# Fitting a nanobody to a helix and a strand

How does a binder hold a surface where greasy and charged side chains sit side by side? The site on this DUF3291 domain-containing protein, from an unclassified Erythrobacter, mixes tryptophans and leucines with arginine and lysine on a helical face, next to a strand that offers backbone hydrogen bonds. A nanobody has to cover the nonpolar parts while leaving the polar groups with partners or water.

Target sequence: MVYTVLTALKLRSPGHAPRFWWHTLRSLSQARKVPGNLSVAVNRLGDHYCTITTWENAGAMRAFAYRGAHKRAIRAFPRIATGYIHSYEGEPVSWDALMEIVTAKGRAYD

Starting nanobody: QVQLVESGGGLVQAGGSLRLSCAASGSISSILATGWYRQAPGKQRELVAAIVLGRLKLYADSVKGRFTLSRDNAKNTVYLQMNSLKPEDTAVYYCNVLLQNEYWGQGTQVTVSS

Predicted complex (target, then binder):
Amino acid sequence: MVYTVLTALKLRSPGHAPRFWWHTLRSLSQARKVPGNLSVAVNRLGDHYCTITTWENAGAMRAFAYRGAHKRAIRAFPRIATGYIHSYEGEPVSWDALMEIVTAKGRAYD
Amino acid sequence: QVQLVESGGGLVQAGGSLRLSCAASGSISSILATGWYRQAPGKQRELVAAIVLGRLKLYADSVKGRFTLSRDNAKNTVYLQMNSLKPEDTAVYYCNVLLQNEYWGQGTQVTVSS
């Protein structure tokens, strides 16, 4: 059973794009290096920048989430973006379903 | 599918210059980001430079003012001009394209001798 994380982030203003993308690109690079990462996919859905990541288990995801570049992103992002995050055990959803699911089941990302 | 071919690496003395090229082929549309990463022996792969959404250029602090990223859309090619090279820049340099998925080149070695 894979562990899936969905994110959808919208910039609070266009001026935050450099800092947002610097953190995002470094976080994606980190995610692919973590043992137990299965996939990383990104897309732009309207005014949201979205990711779908899959992991062998929740432990692998936590090894990514709370260290390195992603830890720095977690600290920086509340000031520059808003949105949603949702994680669960199960297969990833389609891009078409992502926004509905994260807004219905996800927690607000601050 | 996207294939990436890097070229331009090699051995250079400190203070010298190299220009890396990354030619993309295959189906490329709606690119979110393209750029260069590097990995030195025993270290994690790190972001060097990227173009995001076709126009926003980002550089690592360690290379600002020395490296310049540019793109030739007609040739689907990105270039990394590396000036004032230092031994710390020694690494394998990887081209990356971010669409919905990521695509990587095979890597090109850059070695800077003192």

Nothing was measured in a lab: all structures and outcomes here came from a computational model. Residues are numbered sequentially along each chain, without an antibody numbering scheme, and all mutations are in the binder.

At the start, the binder's CDR2 lay against target A17, P18, W21 and W22, while framework L47 covered target W22, L25 and R26. In CDR3, Q100 made a backbone hydrogen bond with target V42, and E102 formed a salt bridge with target R32. Each variant was built on, and compared with, the best design so far, called the working design.

## Around the target's W21 and L25

In this model, V52I/L98I appeared to leave the binder worse at binding the target. Position 52 in CDR2 still rested on target W21, and position 98 in CDR3 on target V42, so the contacts do not explain the loss. Isoleucine is larger than valine and branches closer to the backbone than leucine. Either change could have spoiled a close fit, and neither was kept.

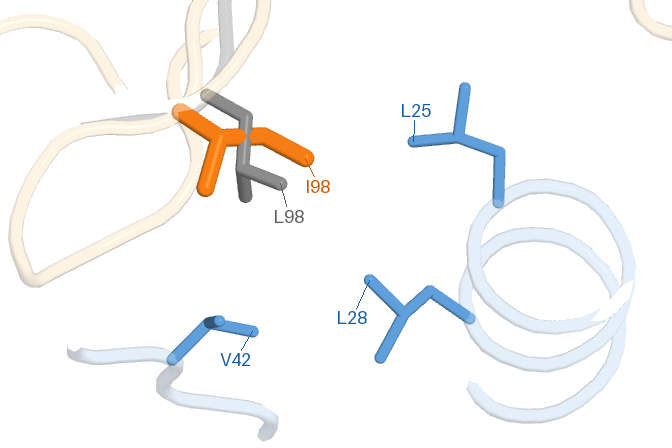
The L98I mutation near target L25, L28 and V42, with the old side chain in gray, the new one in orange and target residues in blue. Throughout, dashed lines are the polar contacts of just the one model drawn; the text follows the consensus of the predictions, so the two can differ.

S29E produced essentially unaltered binding in the prediction. Neither serine nor glutamate at this CDR1 position had a lasting contact with the target, so the new charge probably just faced water. The working design stayed as it was.

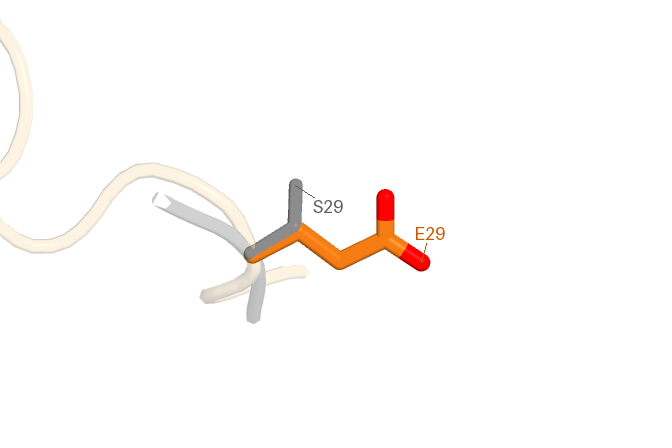
The binder's S29E mutation, with no target residue close enough to draw.

V52M appeared to impair modelled binding severely. Valine had sat against target W21, but with methionine the model could no longer place the binder reliably. Since both are hydrophobic, shape is the likelier problem: the space beside that ring may suit only a compact side chain.

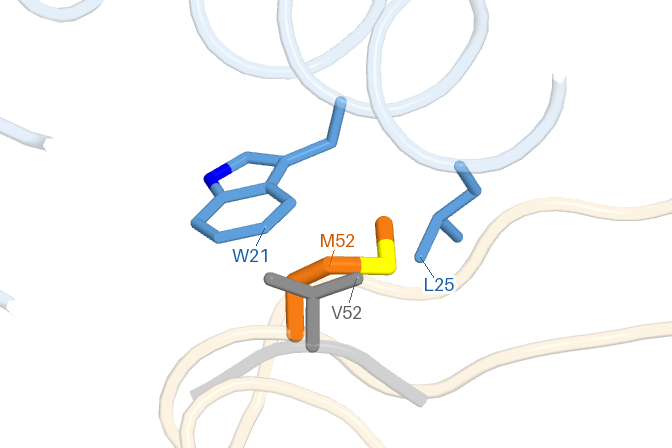
V52M beside target W21 and L25.

The A33Y substitution reduced predicted affinity. The binder's alanine in CDR1 had only grazed target L25, whereas tyrosine leaned on it fully. Elsewhere, binder Q100 gained contact with target W95, but binder L47 lost target R26. The ring may have made room for itself at the expense of the surrounding fit.

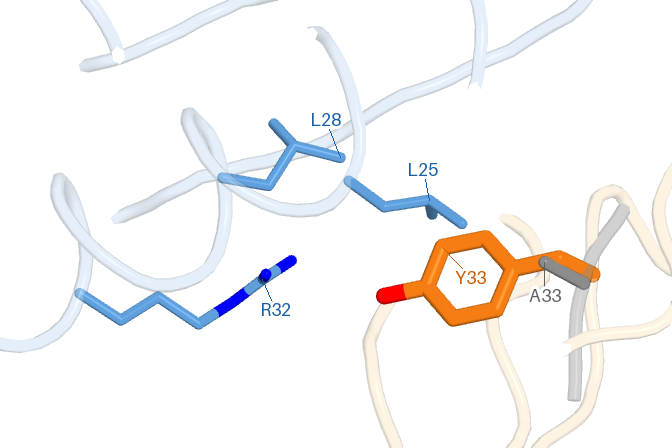
A33Y with target L25, L28 and R32.

For V52H/L98V, computed binding was far lower. The original residues had met target W21 and V42, respectively, and the variant had no dependable placement. Histidine put a polar ring where a small hydrocarbon had been, while valine shortened the reach toward the strand. Either could be responsible, though every replacement for V52 had been larger and had come with a loss.

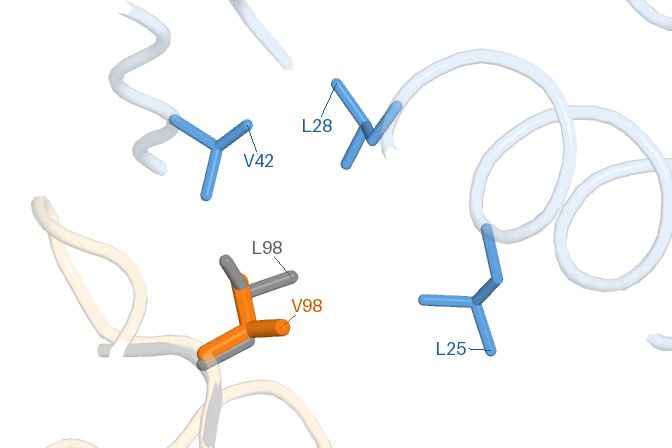
L98V near target L25, L28 and V42, with the variant laid onto the earlier design's pose.

## Where CDR3 meets the helix

With S29E/E102M, predicted affinity improved. Binder position 29 remained away from the target. At 102, methionine gave up glutamate's salt bridge with target R32 and settled against target L28 and S29. The framework engaged further too: binder Y37 gained a hydrogen bond to the backbone of target L25, and binder W104 reached target S29.

Because S29E alone had made no clear difference, E102M probably deserves the credit. An exposed salt bridge competes with water and can be worth little, while a flexible nonpolar chain can mold itself to a helix. Both mutations entered the working design.

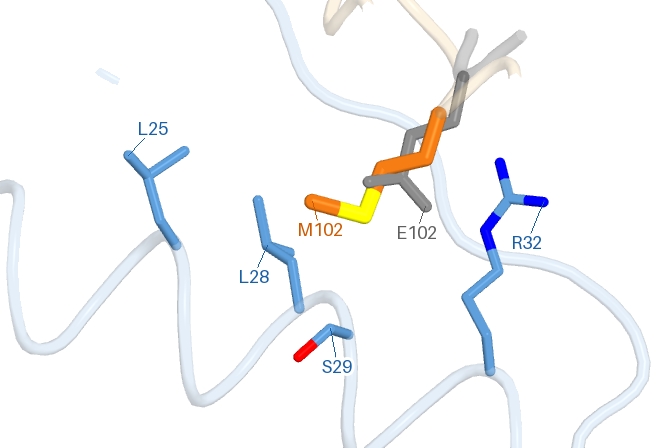
E102M with target L25, L28, S29 and R32.

L58K/L98R appeared to leave the modelled binder much worse at binding. Binder L58 in CDR2 had covered target P18, W21 and W22, and binder L98 now lay between target L28 and V42. With both replaced, no credible arrangement emerged. Positive charges are costly to bury in such nonpolar spots, although the pair cannot tell us which mattered more.

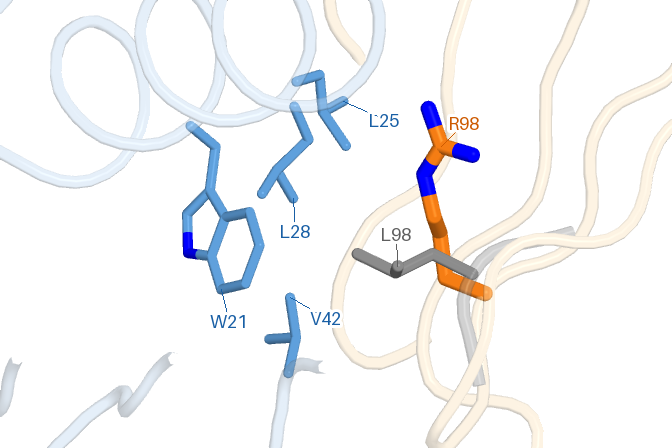
L98R near target W21, L25, L28 and V42, with the variant laid onto the earlier design's pose.

## Along the target's strand

N101W yielded about the same predicted binding. The CDR3 asparagine had skimmed target V40 and A41, and tryptophan made fuller contact with target V40 and R32. Binder M102 also picked up target L25, while binder L32 lost target V42. The added bulk brought no clear net benefit and was not carried forward.

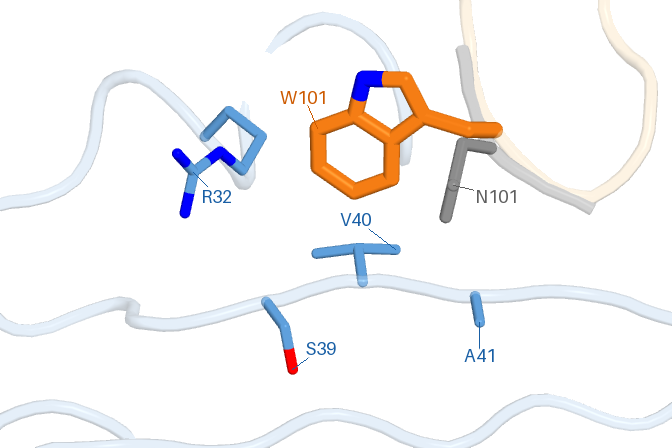
N101W with target R32, S39, V40 and A41.

Q100M/N101I appeared to have little effect on computed binding. Binder Q100 had by now been touching and hydrogen-bonding to target W95. Methionine lost those interactions but kept the backbone bond to target V42, and isoleucine at 101 rested on target A41. Either the W95 contact was dispensable or the isoleucine made up for it. The working design did not change.

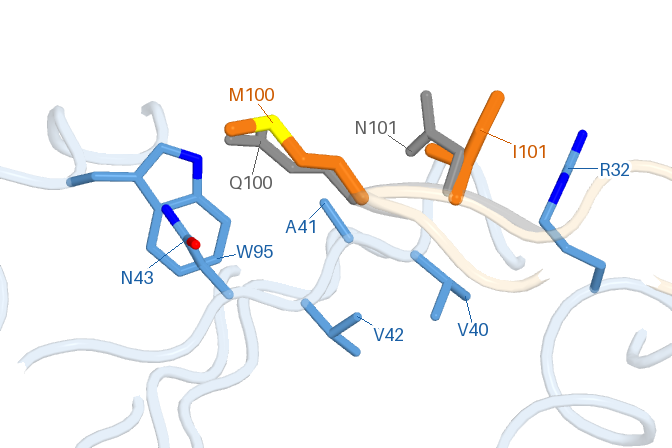
Q100M/N101I with target V40, A41, V42, N43 and W95.

The L99K/Q100D pair reduced predicted affinity, and the binder adopted a different pose. Binder L99 had brushed target V42, whereas K99 made a hydrogen bond involving backbone with target R26. D100 lost glutamine's bonds to target V42 and W95 and only skirted target W22 and R26. The two new charges may have made the loop a poorer match for the strand, but their effects cannot be separated.

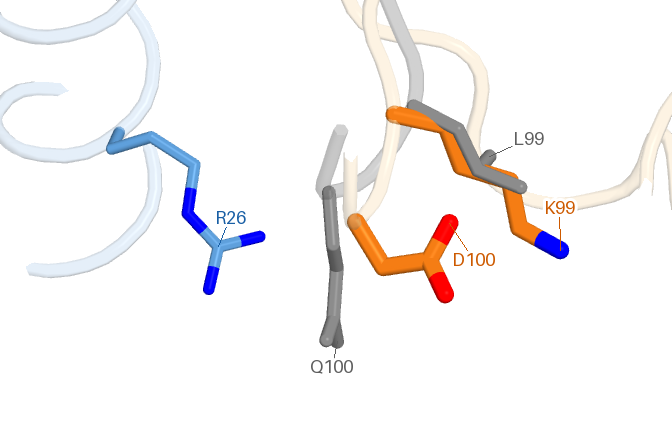
L99K/Q100D near target R26, with the old binder laid onto the new pose.

For N101E, modelled binding held steady. Asparagine's faint contact with target V40 and A41 became a faint contact with V40 alone. Glutamate formed no salt bridge with the nearby target R32, so its charge seems to have gone unused, and the mutation was left behind.

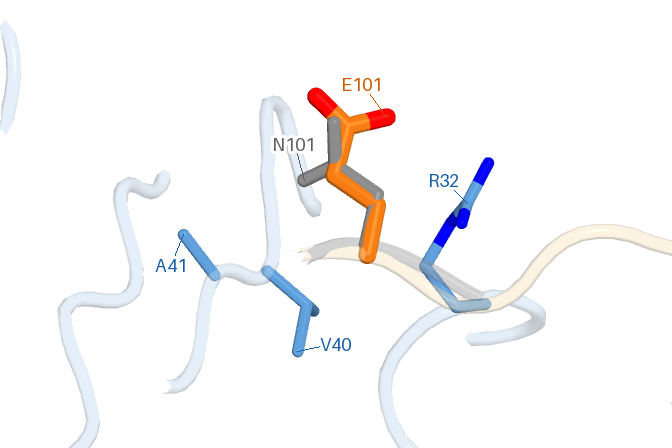
N101E with target R32, V40 and A41.

## Across the helical face and the strand edge

Under A50L, predicted affinity was compromised. The binder's alanine in CDR2 had been just within reach of target L25. Leucine pressed against that residue, but the binder took up another pose. As with A33Y, a larger side chain beside L25 may have crowded a place that was already adequately filled.

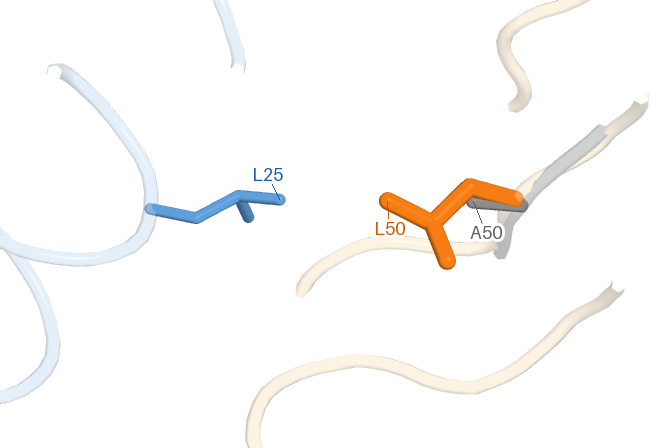
A50L beside target L25, with the old binder laid onto the new pose.

In the model, L58Y/L99F left the binder far worse at binding. Binder L58 had fitted against target P18, W21 and W22, and L99 had lightly touched target V42. With aromatic rings at both positions, the model found no convincing complex. Leucine's shape may matter at 58, since lysine had also accompanied a large loss, but neither replacement was tested alone.

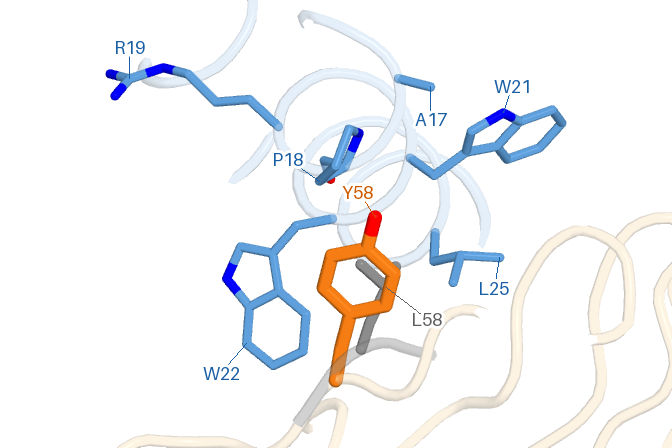
L58Y with target A17, P18, R19, W21, W22 and L25.

N101Q produced tighter predicted binding. Glutamine only grazed target V40, where asparagine had grazed V40 and A41. Binder M102 gained target L25 and binder L32 lost target V42, but the same shifts had accompanied N101W without benefit, so the contacts do not explain the gain. N101Q joined the working design.

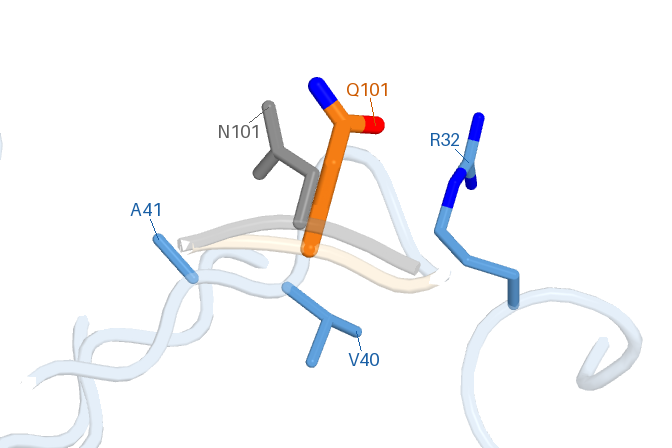
N101Q with target R32, V40 and A41.

Q100V/M102Y appeared to impair computed binding greatly. Valine kept the backbone bond to target V42 but lost target W95. Tyrosine still touched target L28 and S29, but traded methionine's packing against target L25 for a hydrogen bond to its backbone. Binder Y37 lost its own bond to that backbone, binder A33 lost target L25, and binder W104 lost target S29.

The rigid ring may have displaced its neighbors. Losing W95 had been tolerated in Q100M/N101I, which casts suspicion on tyrosine, although valine's branching could also have strained the loop.

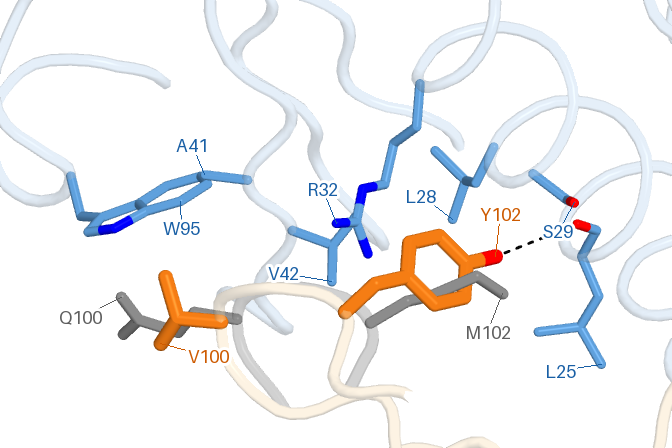
Q100V/M102Y with target L25, L28, S29, R32, A41, V42 and W95.

The T34R/K57I pair was roughly neutral for predicted affinity. Binder positions 34 in CDR1 and 57 in CDR2 made no persistent contact with the target before or after, which probably explains why such different chemistry mattered so little. Neither mutation was kept.

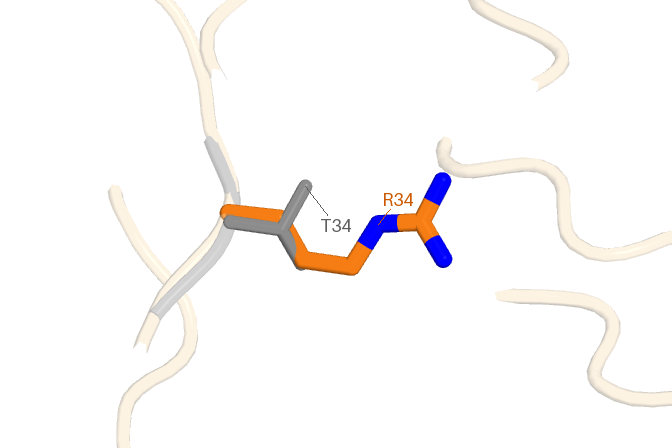
The binder's T34R mutation, with no target residue near enough to show.

## What this target wants

The best design carried S29E, N101Q and E102M. Its predicted binding was far better than the starting nanobody's, and the model was confident in its interface.

Final nanobody: QVQLVESGGGLVQAGGSLRLSCAASGSIESILATGWYRQAPGKQRELVAAIVLGRLKLYADSVKGRFTLSRDNAKNTVYLQMNSLKPEDTAVYYCNVLLQQMYWGQGTQVTVSS

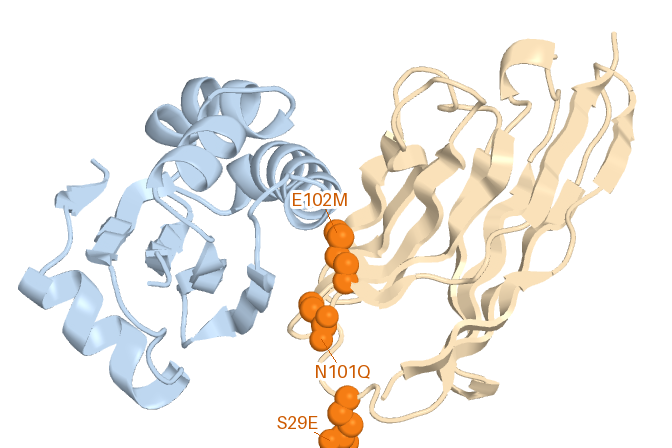
The whole final complex, with the target in pale blue, the binder in pale orange and the side chains that differ from the start as orange spheres.

The predictions favor closely fitted, nonpolar side chains over the target's helical face. On the binder, that means a compact valine at 52 against target W21, leucines at 47, 56 and 58 over the stretch from target A17 to R26, and leucine at 98 between target L28 and V42. The evidence for 58 and 98 comes only from paired mutations, and 47 and 56 were never varied.

At binder position 102, the model favors flexible methionine against target L25, L28 and S29 over a salt bridge to R32, with binder Y37 bonded to the helix backbone and W104 alongside. At the strand, the better-faring designs kept the backbone bond from binder 100 to target V42. Binder 101 tolerated varied side chains, with glutamine preferred for reasons that remain unclear.

The predictions argue against enlarging binder A33, A50 or V52 and, less directly, against charges or aromatic rings in the leucine-lined core, charges at 99 and 100, and tyrosine at 102. On this surface, fit seemed to count for more than added bulk.